Researcher: What surface does this minibinder cover on its target, the immunity protein 35 domain-containing protein from Stenotrophomonas sp. 278?

Target sequence: MISYETALARVLAELEQASVPVEVTYEGEFSDGWFFCYESKEFLTSGELSARLVGNCPILVDKYTEELVYLGTAQHPDDSVQDYLIMKRSEGTSASG

Starting binder: SGYYYYYYMYETEDEDGNKIVYFLPLDFDEDAERPYAYVVDENGVREEEISKELAKEIKKNGKEYSYIN

Structure prediction before any mutation:
């Protein structure tokens, strides 16, 4: 099991690899970890619509499996978290160690 | 390596003169009649079906935009 501080550090390291500078703009907590939404620094400072990210999937960190998972953008992150938990529970009954 | 997201980015205006920006995936199906694009305005980001003709204009006149996620 990892801490919030370790989870955040891993997300920031992942985001540092992005081809443009980005910043975490929202953090959600759930039973098995956290998810992180992010945006380009240029959009946050300038408001230029051309700088806004599209298709930027929130990053989920599971504190027990210690894995990073990219959520979809087609629905609210809270709904994507529920889909993740449903899938995880089905895998836990058949395959997960 | 992470996932790469590549778009044609195209700035234009709506009928009222408000700025809007299209992001059309570089790998869009050029034969589709109604390809999807992201549309950005002052209210946020949405997905829209656009005409084949508009997609061609965006590809021709848009700026390539990418980021790694």
């Amino acid at each position: 099991m990892i801490s919030y501080e370790t989870a955040l550090a891993r997300v920031l390291a992942e985001l540092e690899q992005a081809s443009v500078p980005v910043e975490v703009t929202y953090e959600g907590e759930f039973s098995d970890g956290w998810f992180f939404c992010y945006e380009s620094k240029e959009f946050l400072t300038s408001g230029e619509l051309s700088a806004r990210l599209v298709g930027n999937c929130p990053i989920l960190v599971d504190k027990y499996t210690e894995e990073l998972v990219y959520l979809g953008t087609a629905q609210h992150p809270d709904d994507s978290v529920q889909d993740y938990l449903i899938m995880k529970r089905s895998e836990g009954t058949s395959a997960s160690g | 390596s992470g996932y790469y997201y590549y778009y044609y980015m195209y700035e234009t205006e709506d009928e009222d003169g408000n700025k809007i920006v299209y992001f059309l995936p570089l790998d869009f199906d050029e034969d589709a009649e109604r390809p999807y694009a992201y549309v950005v305005d002052e209210n946020g980001v949405r997905e829209e079906e656009i005409s084949k003709e508009l997609a061609k204009e965006i590809k021709k006149n848009g700026k390539e935009y990418s980021y790694i996620n």

Modeller: Mostly loops and a short helical stretch. The binder's strands lie across target L49, S50, R52 and V54, while its C-terminal end reaches target S19, Y38, L53 and N56. All structures and outcomes here are computed, not measured, with each replacement judged from the predicted interface.

Researcher: Call the best design so far the parent. How does a variant with V40L and I68E compare?

Modeller: Predicted affinity decreases sharply. In the parent, V40 rests against target L49 and R52, and the I68 backbone hydrogen-bonds to target S19. The variant has no reliable placement, so I cannot separate the effects of added bulk and added charge.

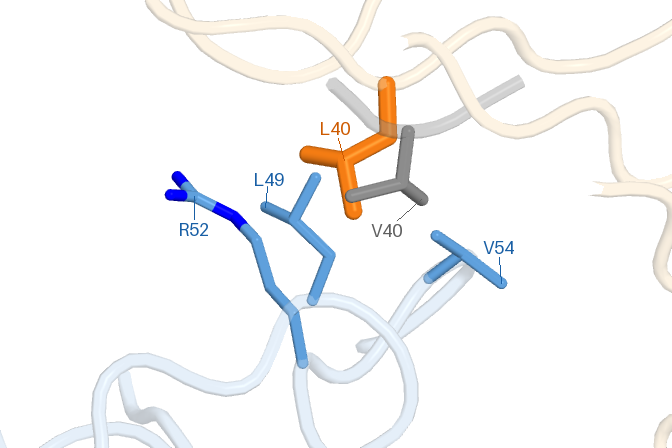
V40L beside target L49, R52 and V54, with the old side chain gray, the new one orange and target residues blue. The close-ups each come from a single predicted structure, whose polar contacts are dashed; only those that persist from model to model count as bonds in the text.

Researcher: What about E11A with V45I?

Modeller: There is a large decrease in predicted affinity. Alanine cannot keep E11's hydrogen bond to target S50, and isoleucine enlarges a side chain lying against target R52 and V54. Either could matter, but the new arrangement is uncertain.

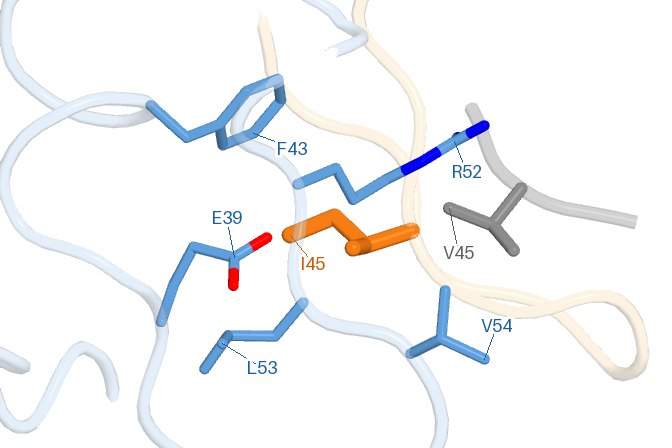
V45I near target R52, L53 and V54.

Researcher: And Y7Q, I20Y, G44E and I68L together?

Modeller: Predicted affinity decreases. The variant gives up the Y7 ring that covers target V54 and alters the residue whose backbone bonds to target S19. Binder I20 and G44 have little contact to lose. Without a dependable pose, the cause stays open.

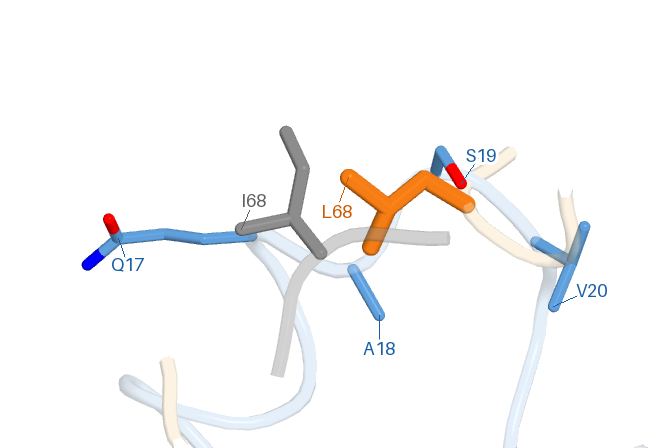
I68L overlaid on the parent's pose, near target A18, S19 and V20.

Researcher: What do P35I and N69L do?

Modeller: Predicted affinity increases greatly, and this variant becomes the parent. N69 hydrogen-bonds to target Y38 and lies against it; leucine gives up the bond but touches target Y38, L53 and N56. A nonpolar side chain plausibly suits these aromatic and aliphatic neighbours. Binder position 35, in a loop, makes no lasting contact either way, though an indirect contribution is possible.

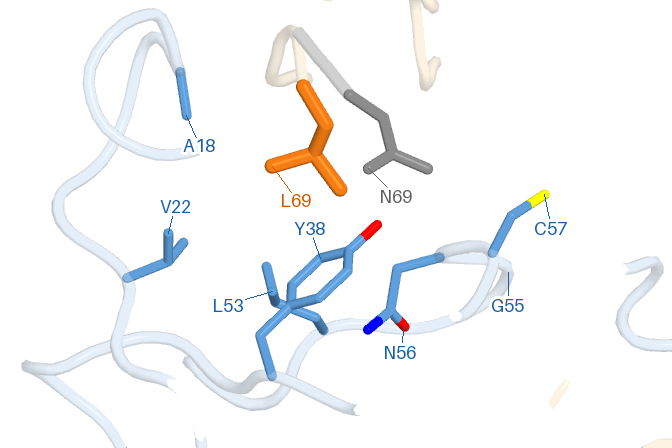
N69L among target Y38, L53 and N56.

Researcher: From that parent, how do S1Q, Y7M, G44Y and Y67L fare?

Modeller: They bring a steep decrease in predicted affinity. Binder Y7 and Y67 both hydrogen-bond to the backbone of target V54, and neither new side chain has a hydroxyl to do so. L67 still meets target V20 and L53, but M7 loses steady contact. Position 1 also loses its backbone bond to target E14, while position 44 still only grazes target R52.

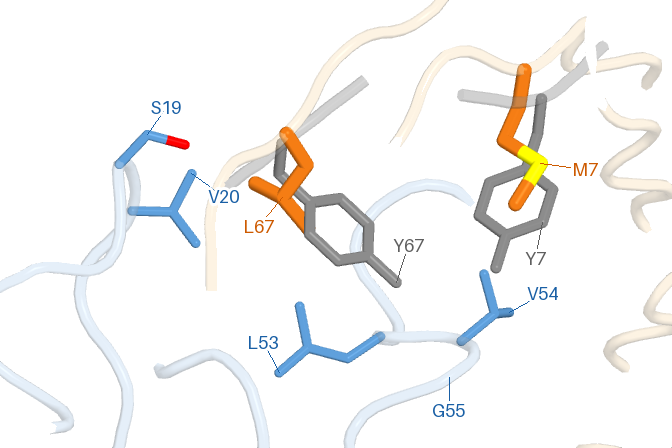
Y67L and Y7M around target V20, L53 and V54.

Researcher: What happens with I20H and G44L?

Modeller: Predicted affinity decreases. Binder position 20 loses a faint contact with target L49, and L44, like the glycine, only brushes target R52. The effect may be indirect, since binder K19 loses its salt bridge to target E48, and binder E11 its bond to target S50.

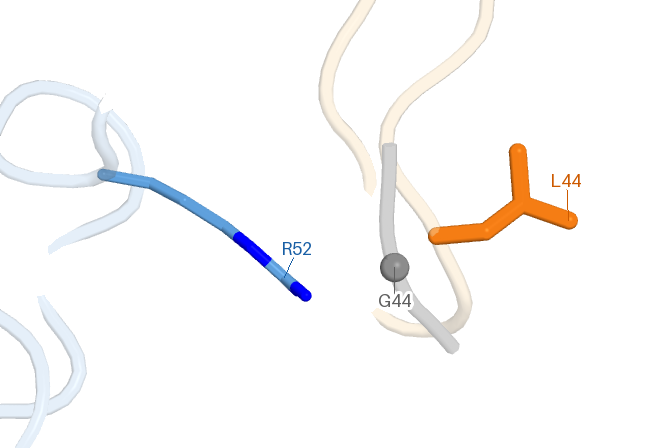
G44L next to target R52.

Researcher: And E11M with F23V?

Modeller: This pair decreases predicted affinity substantially. Binder E11 hydrogen-bonds to target S50, and the F23 ring spans target S50 and V54. Methionine hardly reaches that serine and the smaller valine keeps only V54, so uncovering S50 may be part of the cost.

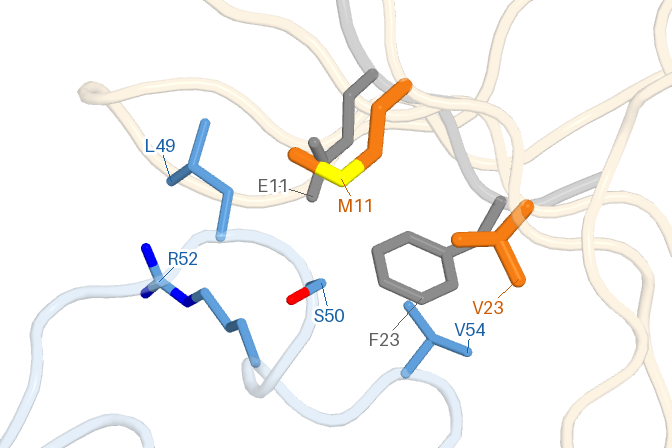
F23V and E11M by target S50 and V54.

Researcher: How about Y5T and D41Q?

Modeller: Predicted affinity decreases. Binder Y5 lies over target G55 and N56 and bonds to the G55 backbone, whereas threonine makes no steady contact, probably because it is too short. Binder position 41 stays at the margin of the interface.

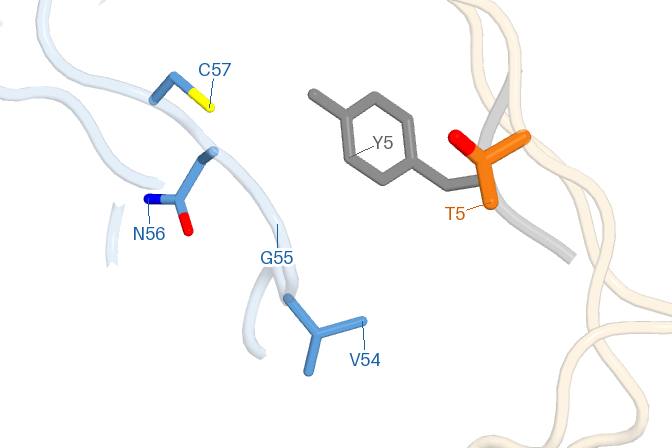
Y5T beside target G55, N56 and C57.

Researcher: What comes of M9Y, V21D, E42K and L69N?

Modeller: A large decrease in predicted affinity, with no trustworthy pose. V21D puts a charge where valine meets target L49 and S50, and L69N removes the leucine from target Y38 and L53. Both are plausible causes, but the added bulk near target S50 and the charge reversal near L49 come with them.

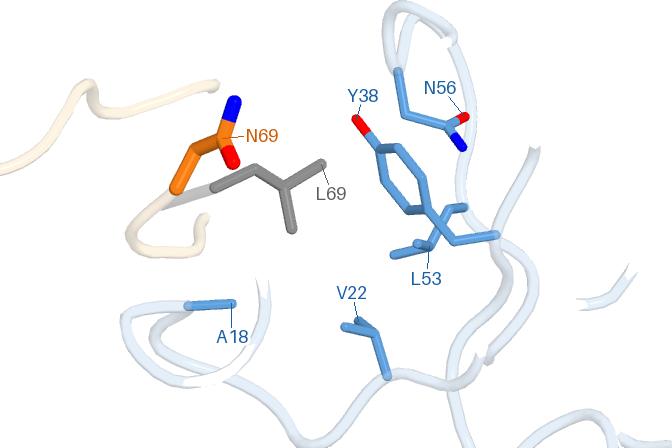
L69N overlaid on the parent's pose, near target Y38, L53 and N56.

Researcher: What about M9L, Y65K, Y67F and I68V?

Modeller: Predicted affinity increases, and all four replacements pass into the new parent. Lacking the hydroxyl, F67 loses the bond to target V54, but adds target A18, V22, Y38 and N56 to its packing against V20 and L53. Binder L69 now reaches target L15 and A18. L9 still meets target S50, K65 only skims it, and V68 keeps the backbone bonds to target S19. Fuller nonpolar packing is a likely explanation, though no replacement is isolated.

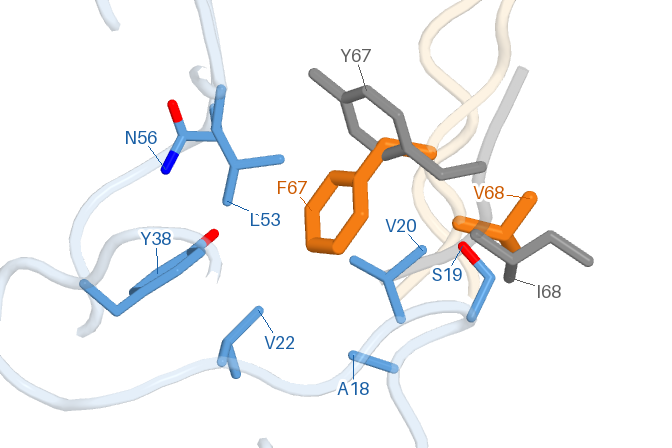
Y67F and I68V among target A18, S19, V20, V22, Y38 and L53.

Researcher: How does that parent respond to Y3A, L9A, G44W and K65Q?

Modeller: Its predicted affinity decreases markedly. Binder Y3 leans on target C57 and Y70, and L9 on target S50; neither alanine maintains those contacts. W44 and Q65 remain peripheral, apparently offering nothing in exchange.

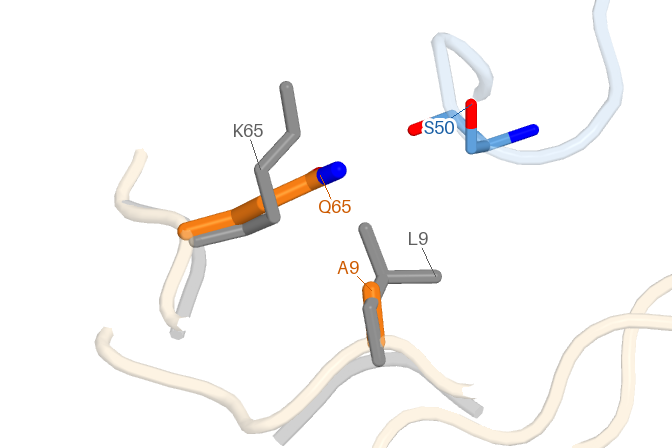
K65Q and L9A near target S50.

Researcher: And E11Y, V21I, V40E and L69N?

Modeller: Predicted affinity decreases sharply. E11Y removes a negative charge close to target E48, which might help alone. However, V40E puts a charge where valine meets target L49 and R52, and L69N makes a nonpolar contact residue polar. The variant cannot be placed reliably, so its contacts are unknown.

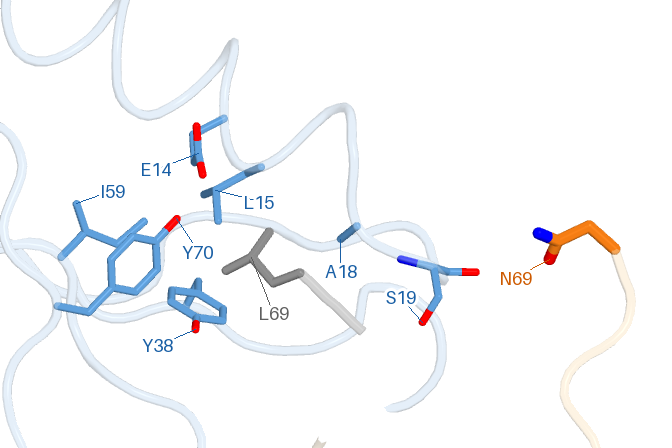
L69N overlaid on the parent's pose, among target L15, A18, Y38 and Y70.

Researcher: What do I20R and L69Y give?

Modeller: A steep decrease in predicted affinity. Binder L69 sits among target L15, A18, Y38 and Y70. Tyrosine leaves L15 and Y70 and bonds to the backbone of target V54, while binder Y7 loses its own bond there. Binder position 20 remains marginal, so I suspect the larger ring disturbs the surrounding fit.

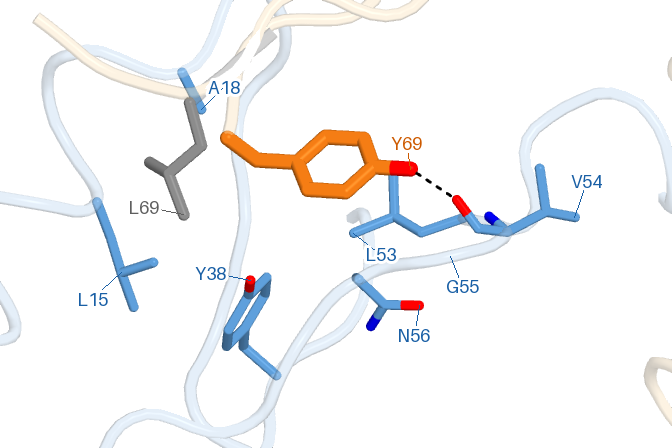
L69Y with target L15, A18, Y38 and V54.

Researcher: How do Y3V, V21T, D41Y and F67Q compare?

Modeller: Predicted affinity decreases greatly. The variant removes the Y3 ring from target C57 and Y70 and puts polar groups where binder V21 and F67 meet largely nonpolar surface; D41 scarcely contacts the target to begin with. Lost packing is a reasonable guess, but the pose is too uncertain to confirm it.

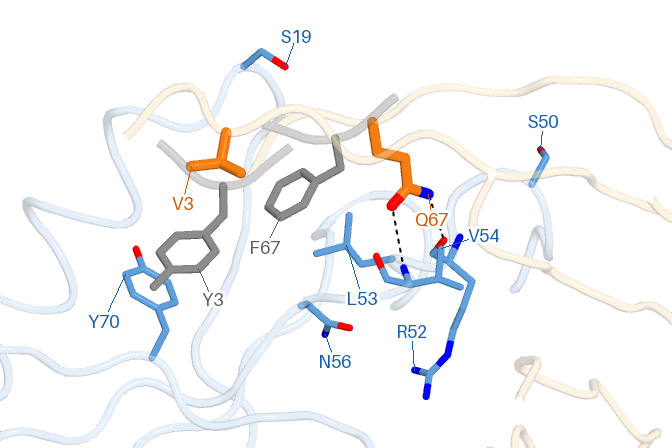
F67Q and Y3V with target S19, L53, N56 and Y70.

Researcher: What about V68I with L69N?

Modeller: The decrease in predicted affinity is large. N69 holds none of leucine's contacts steadily, and position 68 loses its backbone bonds to target S19. Binder Y3 and Y5 lose packing too. This fits leucine anchoring the region, although V68I may share responsibility.

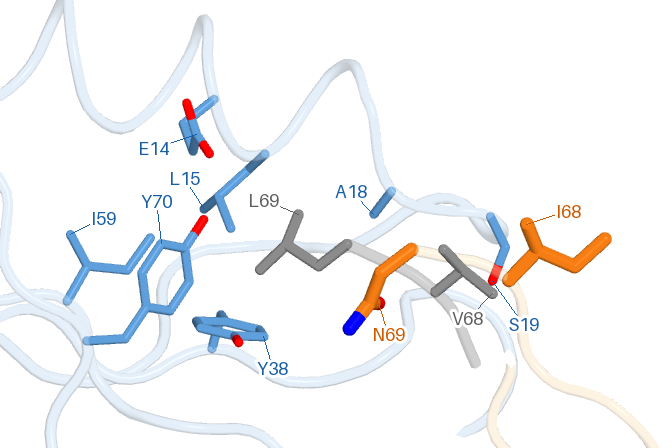
L69N and V68I near target L15, A18, S19 and Y38.

Researcher: And Y3V with F67D?

Modeller: Predicted affinity decreases strongly. V3 loses tyrosine's hold on target C57 and Y70, and D67 only grazes target S19, V20 and L53, where phenylalanine packs broadly. Burying a carboxylate among nonpolar groups is generally costly, which may explain its retreat.

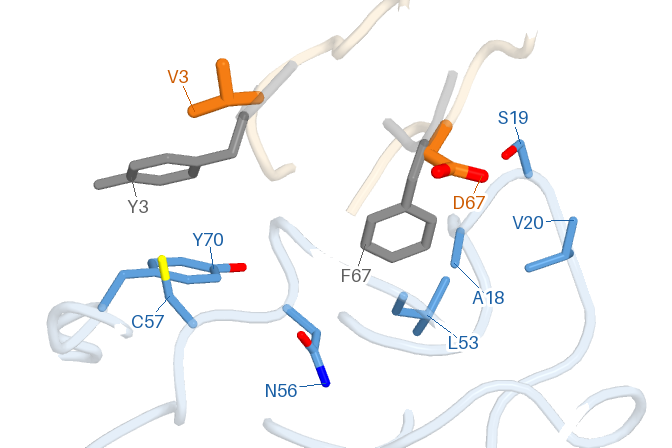
F67D and Y3V with target V20, L53, C57 and Y70.

Researcher: Which design is best overall?

Modeller: The parent carrying M9L, P35I, Y65K, Y67F, I68V and N69L. Its predicted affinity is far above that of the start, and its interface is modelled with confidence.

Its sequence: SGYYYYYYLYETEDEDGNKIVYFLPLDFDEDAERIYAYVVDENGVREEEISKELAKEIKKNGKEKSFVL

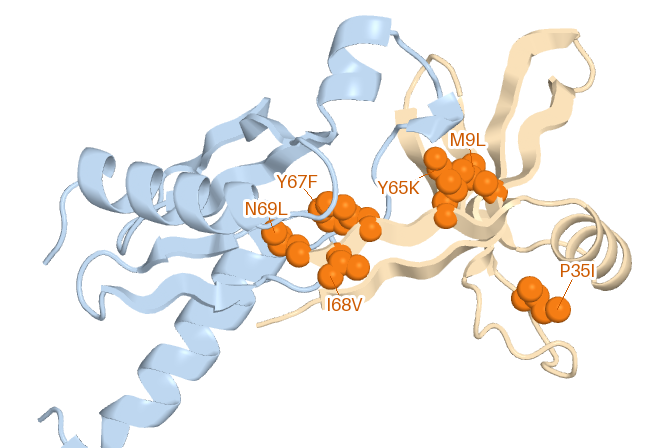
The whole final complex, with the target pale blue, the binder pale orange and side chains that differ from the start as orange spheres.

Researcher: So what does this target want from a binder?

Modeller: The predictions favor a nonpolar C-terminal anchor: phenylalanine at 67 against target V20, V22, Y38 and L53, and leucine at 69 against target L15, A18, Y38 and Y70. Between them, binder V68 offers its backbone to target S19.

They also favor tyrosines at binder positions 3, 5 and 7, along the target loop from V54 to C57, where rings can pack and hydroxyls can reach exposed backbone. Binder L9, V21, F23, Y38, V40 and V45 supply a mostly nonpolar cover for the target stretch from L49 to G55.

The changes to avoid, on these predictions, are small polar or charged residues at 67, asparagine or tyrosine at 69, charges at 21 or 40, and trimming the interface rings. Bulk at 44 gains no real contact. Because every variant combines replacements, these patterns are firmer than the verdict on any single one.